The patch that this binder covered was a largely greasy one: a phenylalanine and several methionines on short helical stretches, edged by a strand and by loops offering polar groups. It belongs to an SCP-2 family sterol carrier protein from Halomonas, possibly a single domain of it, and the binder was a nanobody. Nothing here was measured: all structures and binding outcomes were computational predictions.

The target: MTPSTLDKLQTRFDAQAASGMDEVFQFHFSDANSHYLVVKDGSLAVEEGEHDAPSVTLKMSTDTLKGVMNGEINGMTAFMTGKLKATGNVMLATKLGSLFPVG

The starting nanobody: QVQLQESGGGLVQPGGSLRLSCAASGLSSNVLAMSWYRQAPGKERELVATTFIEPNRTQYADSVKGRFTISRDNAKNTVSLQMNSLKPEDTAVYYCNLFMAENNEFERYWGQGTQVTVSS

Structure prediction before any mutation:
Amino acid sequence: MTPSTLDKLQTRFDAQAASGMDEVFQFHFSDANSHYLVVKDGSLAVEEGEHDAPSVTLKMSTDTLKGVMNGEINGMTAFMTGKLKATGNVMLATKLGSLFPVG
Amino acid sequence: QVQLQESGGGLVQPGGSLRLSCAASGLSSNVLAMSWYRQAPGKERELVATTFIEPNRTQYADSVKGRFTISRDNAKNTVSLQMNSLKPEDTAVYYCNLFMAENNEFERYWGQGTQVTVSS
């Protein structure tokens, strides 16, 4: 994930939607280094690498992430078609749209 | 067991219409979307139309926008595809699909398919 992509996550984060959460979203990219998001009590931390116990793990290409963040790809359609895969607490993955609303 | 029963396929002339229907049974989990896909001989299966449960939205492939309409009846767990102004390139096997969250996994269920043939 490039620095500009990281900046977009921080900028789009909706702290109110994250109220009361204590979750870790692990991202595995097919074409970039892994990152994980720690969402706790309305705050976001974005870290490079692998978390020991993520709540949910998401797999995608960086092009897919970019398309979803730009609103070019519907996030749920990306799940349906396999461009975006989730393991673990998959219902938690469906909440990413509210945590990072498309502007 | 989730089961999907498609109906409504057949042979039609260009410009004609068909209505596909799919009844789902055995549901015990959250349905996230109901969709129609199609697969022409020698081609990959492609998404044609989707109805999302939450939010309640529809989405169509560009090639069918304005001609096809997806609808659902939540009480009967059915999804339908009204296909108007049919073209020879719409010829394919059409598959009903459920996208669900089940046992902390996304699950996909497919019908057996129904043939749609558009020929002059």

We number residues sequentially along each chain, not by an antibody scheme. Each mutant was built on the baseline, the best design up to that point.

## Mutant 1

We begin in the binder's CDR2 with Phe52→Trp, where the phenylalanine rested against the target's Asn74 and Met76. Per the model, this edit probably lowered affinity sharply. No reliable pose emerged, perhaps because the larger indole did not fit.

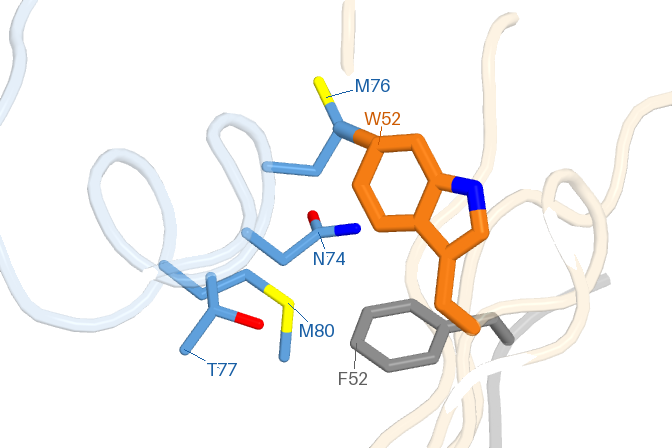
Phe52→Trp near the target's Asn74, Met76, Thr77 and Met80, with the old side chain gray, the new one orange and target residues blue. These views use one predicted model apiece and draw its polar contacts as dashes; the text counts only contacts that most of the models share.

## Mutant 2

This mutant combined Arg57→Thr, Gln59→Asn, Asn104→Met and Phe106→Trp. Arg57 had grazed the target's Asn74, Gln59 had hydrogen-bonded to Thr77, Asn104 had skimmed Gly88 through Val90, and Phe106 had lain against Phe79, Val90 and Thr94.

Relative to the baseline, the predicted interaction was far weaker. The model could not place the binder with confidence. Shortening a hydrogen-bonding side chain or enlarging a packed ring could each have hurt.

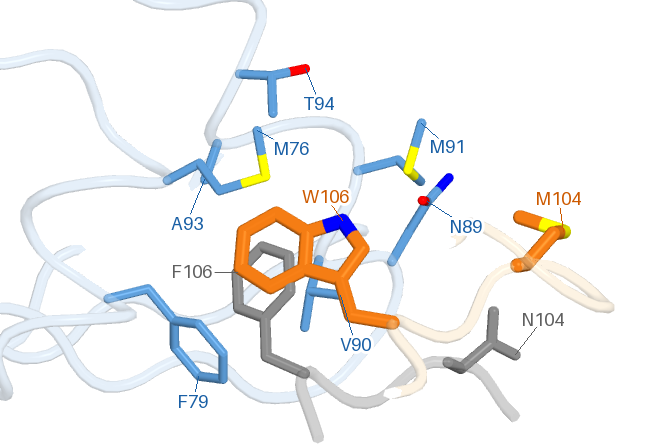
Phe106→Trp and Asn104→Met near the target's Phe79, Asn89, Val90 and Thr94.

## Mutant 3

We return to the phenylalanine on the target's Asn74 and Met76, with Phe52→Ile. Predicted recognition improved, and this became the baseline.

Ile52 kept only the Met76 contact, while the binder's Asn104 settled against Gly88. Taken with the tryptophan result, this suggests that the spot suited a compact hydrophobe better than a ring.

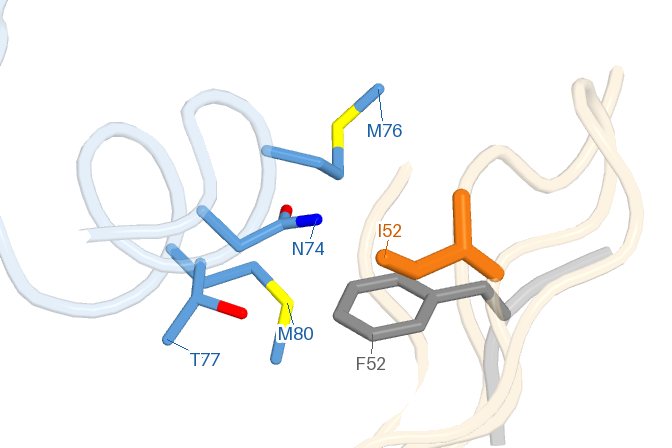
Phe52→Ile near the target's Asn74, Met76, Thr77 and Met80.

## Mutant 4

Arg57→Ser shortened a CDR2 side chain that only brushed the target's Asn74. In the predicted standings it outperformed the baseline and was carried forward. Serine made no lasting contact, so the contacts did not explain the gain.

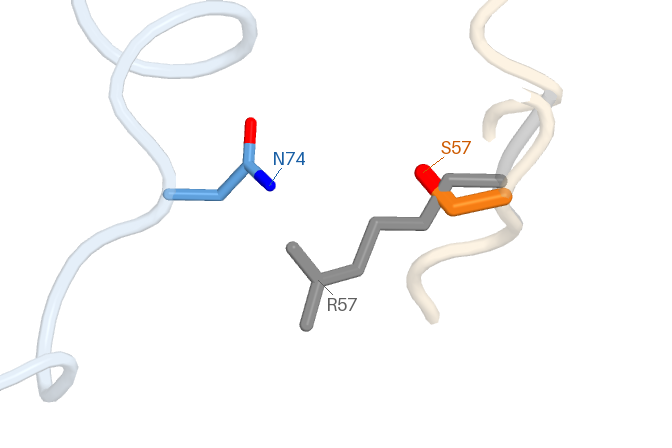
Arg57→Ser beside the target's Asn74.

## Mutant 5

Next came Asn30→His, Thr50→Trp, Ala101→Arg and Phe106→Glu. Asn30 had lightly touched the target's Met91, and Thr50 its Thr77 and Met80. Ala101 had sat on Met91, and Phe106 on Phe79, Val90 and Thr94.

The model indicated that affinity probably fell steeply, and offered no trustworthy pose. Burying two charges against a nonpolar surface is a plausible cause, though neither was tested alone.

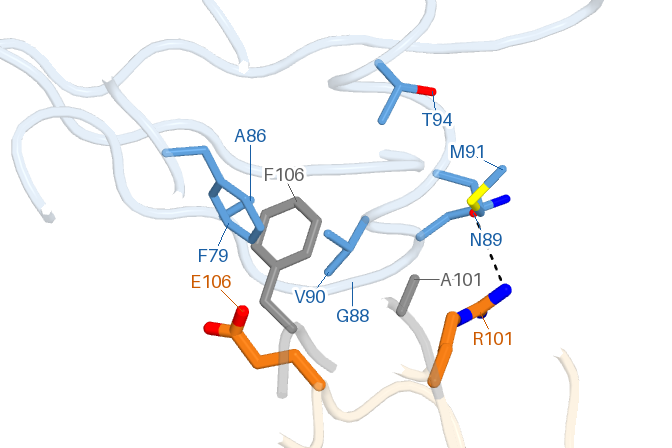
Phe106→Glu and Ala101→Arg near the target's Phe79, Val90, Met91 and Thr94.

## Mutant 6

Here the edits were Leu32→Asp, Ser35→Trp, Phe99→Gly and Asn104→Gly. Leu32 had covered the target's Met76, Met91 and Thr94, and Phe99 its Met76, Phe79 and Met80. Ser35 had grazed Met80, and Asn104 had leaned on Gly88.

The computed interaction was much weaker than the baseline's, with no dependable placement. Giving up two hydrophobic side chains at once probably removed much of the packing.

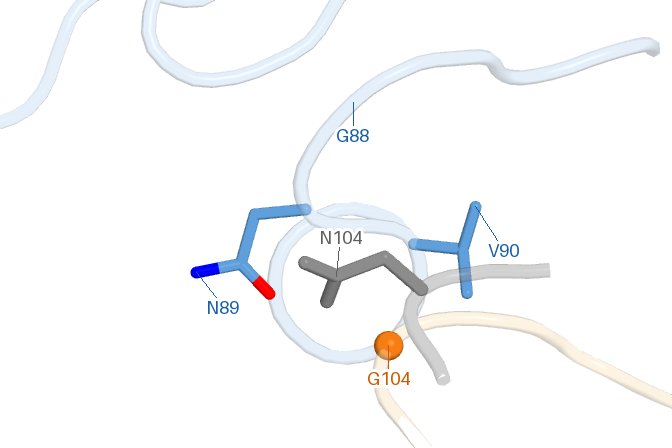
Asn104→Gly, laid onto the earlier design's pose, near the target's Gly88, Asn89 and Val90.

## Mutant 7

This one carried Asn30→Leu, Ala33→Met, Phe99→Thr and Phe106→Leu. Asn30 had been at the fringe of the target's Met91, and Ala33 at that of Met76 and Met80. The two CDR3 phenylalanines had shared Phe79, with Phe99 also on Met76 and Met80, and Phe106 on Val90 and Thr94.

Predicted recognition was far poorer, and the pose was uncertain. Smaller side chains may not have filled the space left by the rings, or Met33 may have crowded it.

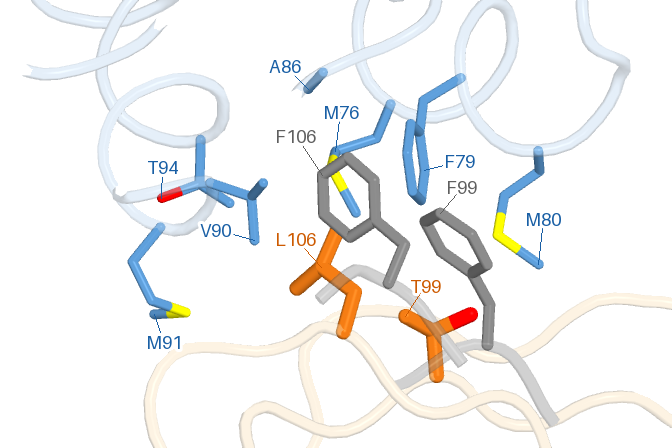
Phe106→Leu and Phe99→Thr near the target's Met76, Phe79, Met80, Val90 and Thr94.

## Mutant 8

Arg108→His changed a CDR3 residue that hydrogen-bonded to the backbone of the target's Phe79 and Met80. In the predictions it roughly matched the baseline, which stayed in place.

Histidine kept the bond to Met80 and also nestled against that residue, as did the binder's Ala33. The added packing may have offset the lost bond.

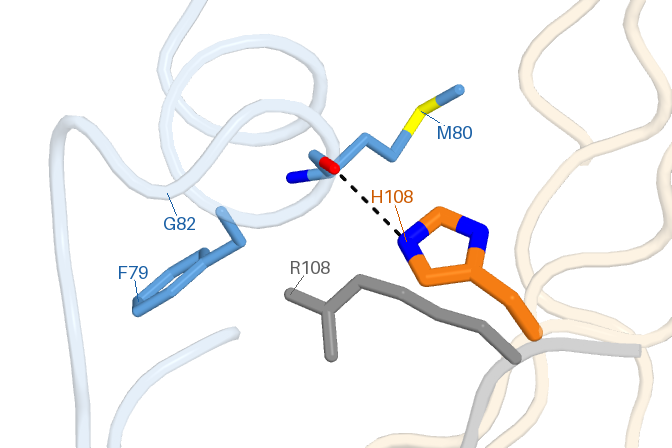
Arg108→His near the target's Phe79, Met80 and Gly82.

## Mutant 9

Now take Asn30→Ser, Ala33→Arg, Ile52→Asn and Phe106→Val. Asn30 had made slight contact with the target's Met91, and Ala33 with Met76 and Met80. Ile52 had pressed on Met76, and Phe106 on Phe79, Val90 and Thr94.

By the model's estimate, affinity probably dropped a long way, and no convincing complex formed. Polar groups beside the methionines and a shrunken residue 106 were both suspects.

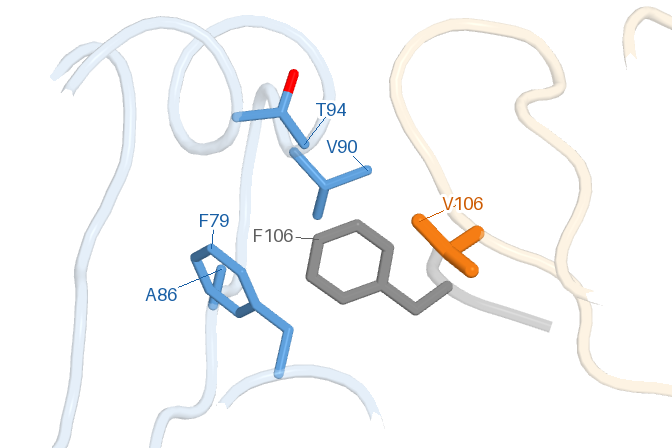
Phe106→Val, laid onto the earlier design's pose, near the target's Phe79, Ala86, Val90 and Thr94.

## Mutant 10

The edits were Thr50→Met, Ile52→Gln, Ala101→Pro and Phe106→Ile. Thr50 had skimmed the target's Thr77 and Met80, Ile52 had met Met76, Ala101 had met Met91, and Phe106 had spanned Phe79, Val90 and Thr94.

Against the baseline, the modelled interaction was far weaker, and the binder's position was unresolved. Proline may have bent CDR3, although lost packing at 52 or 106 could explain it equally well.

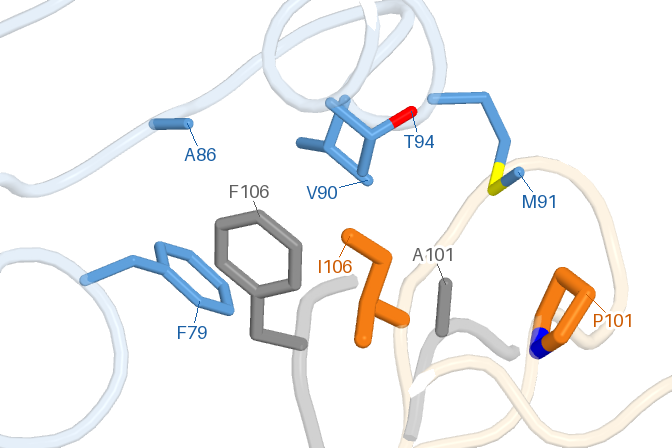
Phe106→Ile and Ala101→Pro near the target's Phe79, Val90, Met91 and Thr94.

## Mutant 11

Pro55→Gly altered a CDR2 residue with no persistent target contact. Predicted recognition was about equal to the baseline's, and the edit was set aside. Glycine made no steady contact either, which probably explains the indifference, although the binder's Ala33 now packed against the target's Met80.

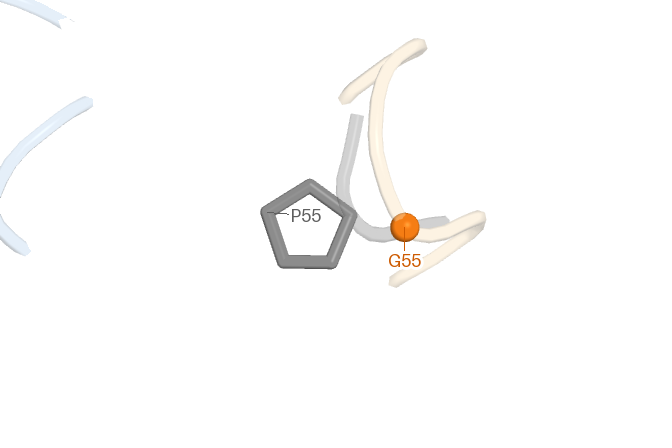
Pro55→Gly, with no target residue close enough to be drawn.

## Mutant 12

This mutant brought together Val31→Leu, Thr50→Tyr, Pro55→Gly and Arg108→His. Val31 and Pro55 had been clear of the target, Thr50 had just reached its Thr77 and Met80, and Arg108 had bonded to the backbone of Phe79 and Met80.

The set outranked the baseline in the predictions, and all four edits were carried forward. Tyr50 lay against Met76, Thr77 and Met80, and hydrogen-bonded to Asn74 and to both the side chain and backbone of Thr77. His108 bonded to and packed against Met80, while Leu31 and Gly55 stayed out of contact.

Elsewhere in the binder, Ala33 gained packing against Met80, Tyr37 a bond to its backbone, and Asn104 a backbone-to-backbone bond with Gly88. Leu32 let go of Met76, and Gln59 of Asn74. Tyrosine, pairing a greasy ring with a hydroxyl, was the likeliest contributor, but this mutant did not isolate it.

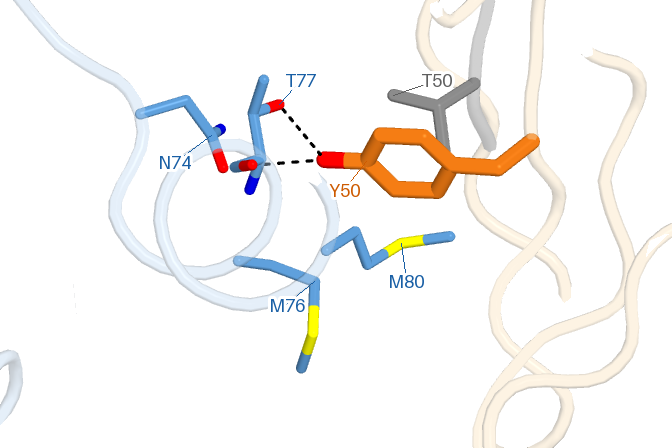
Thr50→Tyr near the target's Asn74, Met76, Thr77 and Met80.

## Mutant 13

We then had Ser35→Leu, Tyr50→Phe, Phe99→Trp and Phe106→Tyr. Ser35 had brushed the target's Met80, and Tyr50 had bridged Asn74, Met76, Thr77 and Met80. Phe99 had covered Met76, Phe79 and Met80, and Phe106 had covered Phe79, Ala86, Val90 and Thr94.

According to the model, affinity probably declined greatly, and no pose was credible. Keeping the rings aromatic was not enough; the missing hydroxyl at 50 or the extra bulk elsewhere may have been responsible.

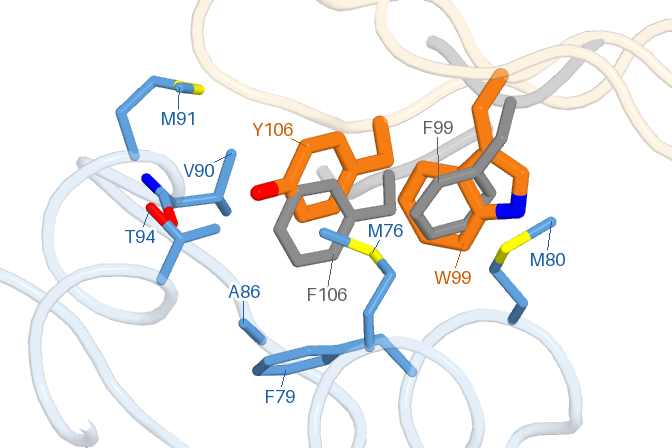
Phe106→Tyr and Phe99→Trp, laid onto the earlier design's pose, near the target's Met76, Phe79, Met80 and Val90.

## Mutant 14

Consider Ser35→Val, Ile52→Gln, Phe99→Glu and Ala101→Tyr. Ser35 had grazed the target's Met80, and Ala101 its Val90 and Met91. Ile52 and Phe99 had both rested on Met76, with Phe99 extending to Phe79 and Met80.

The predicted interaction was much weaker than the baseline's. The binder took a different pose, in which Gln52 faintly touched Gly88 and the other three made no stable contact. A charge in the hydrophobic center may have helped dislodge it.

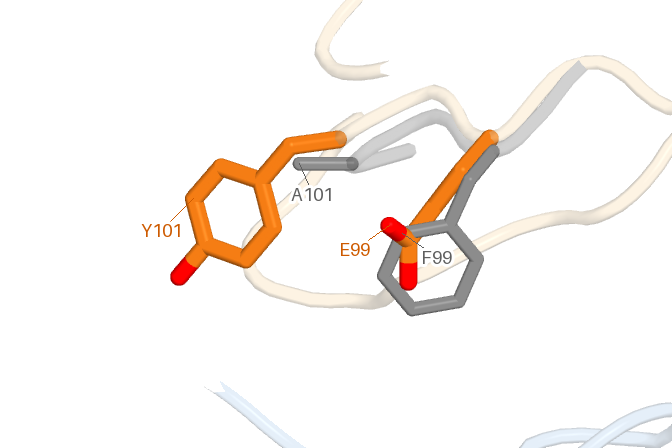
Phe99→Glu and Ala101→Tyr, with the old binder laid onto the new pose and no target residue close enough to be drawn.

## Mutant 15

Tyr50→Ile replaced the residue that bonded to the target's Asn74 and Thr77 and lay across Met76, Thr77 and Met80. Predicted recognition was poorer than in the baseline.

Isoleucine still touched Thr77 and Met80 but made no hydrogen bonds. The binder's Leu32 regained Met76 and Gln59 regained Asn74, while Tyr37 lost its bond to Met80 and Leu47 came off Met80 and Thr81. Tyrosine's reach and hydroxyl thus seemed to matter, perhaps also by seating the framework.

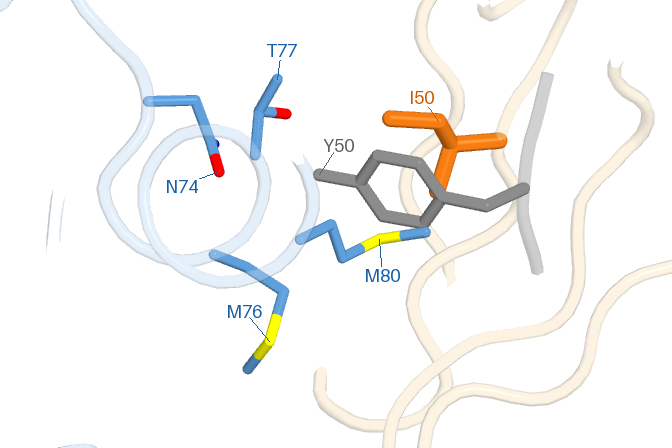
Tyr50→Ile near the target's Asn74, Met76, Thr77 and Met80.

## Mutant 16

Ala101→Phe enlarged a CDR3 residue in light contact with the target's Val90 and Met91. In the computed standings it fell far below the baseline.

The ring did pack against both, but the binder's Leu32 lost Met91. Asn104 lost its packing and backbone-to-backbone bond with Gly88, though it made another bond to that backbone. The bulk apparently displaced neighboring contacts.

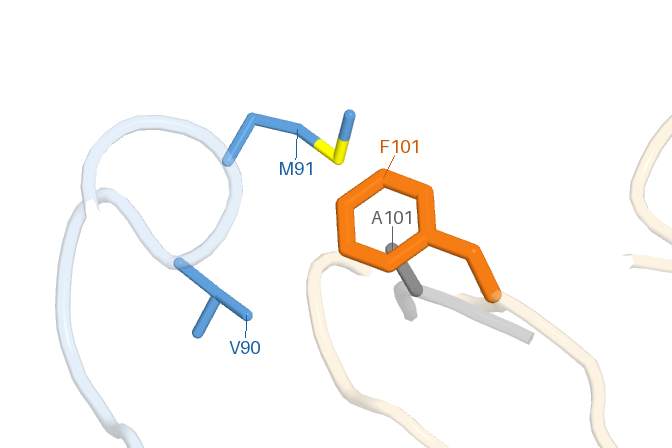
Ala101→Phe beside the target's Val90 and Met91.

## The design and its target

The best design was mutant 12, predicted to bind far better than the start, with a confidently modelled interface. It carried Val31→Leu, Thr50→Tyr, Phe52→Ile, Pro55→Gly, Arg57→Ser and Arg108→His.

Its sequence: QVQLQESGGGLVQPGGSLRLSCAASGLSSNLLAMSWYRQAPGKERELVAYTIIEGNSTQYADSVKGRFTISRDNAKNTVSLQMNSLKPEDTAVYYCNLFMAENNEFEHYWGQGTQVTVSS

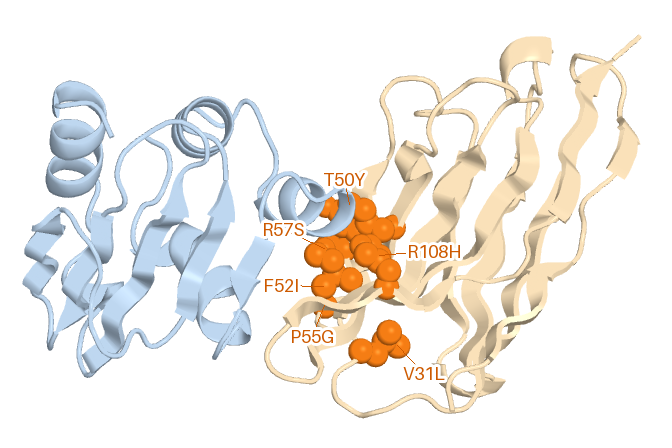
The whole final complex, with the target pale blue, the binder pale orange and side chains that differ from the start as orange spheres.

So what did this target want? The predictions favored hydrophobic cover for its Met76, Phe79, Met80, Val90 and Met91, supplied by the binder's Phe99 and Phe106, with Leu32, Ala33, Leu47 and a compact Ile52 around them. Every mutant that replaced either CDR3 phenylalanine fared badly, though always alongside other edits.

They also favored hydrogen bonds around that core: tyrosine at binder position 50 for Asn74 and Thr77, Tyr37 and either histidine or arginine at 108 for the Met80 backbone, and Asn104 for the Gly88 backbone. Serine was preferred to arginine at 57. The predictions argued against tryptophan at 52, phenylalanine at 101 and isoleucine at 50, and, on the looser evidence of combined edits, against charges facing the greasy patch.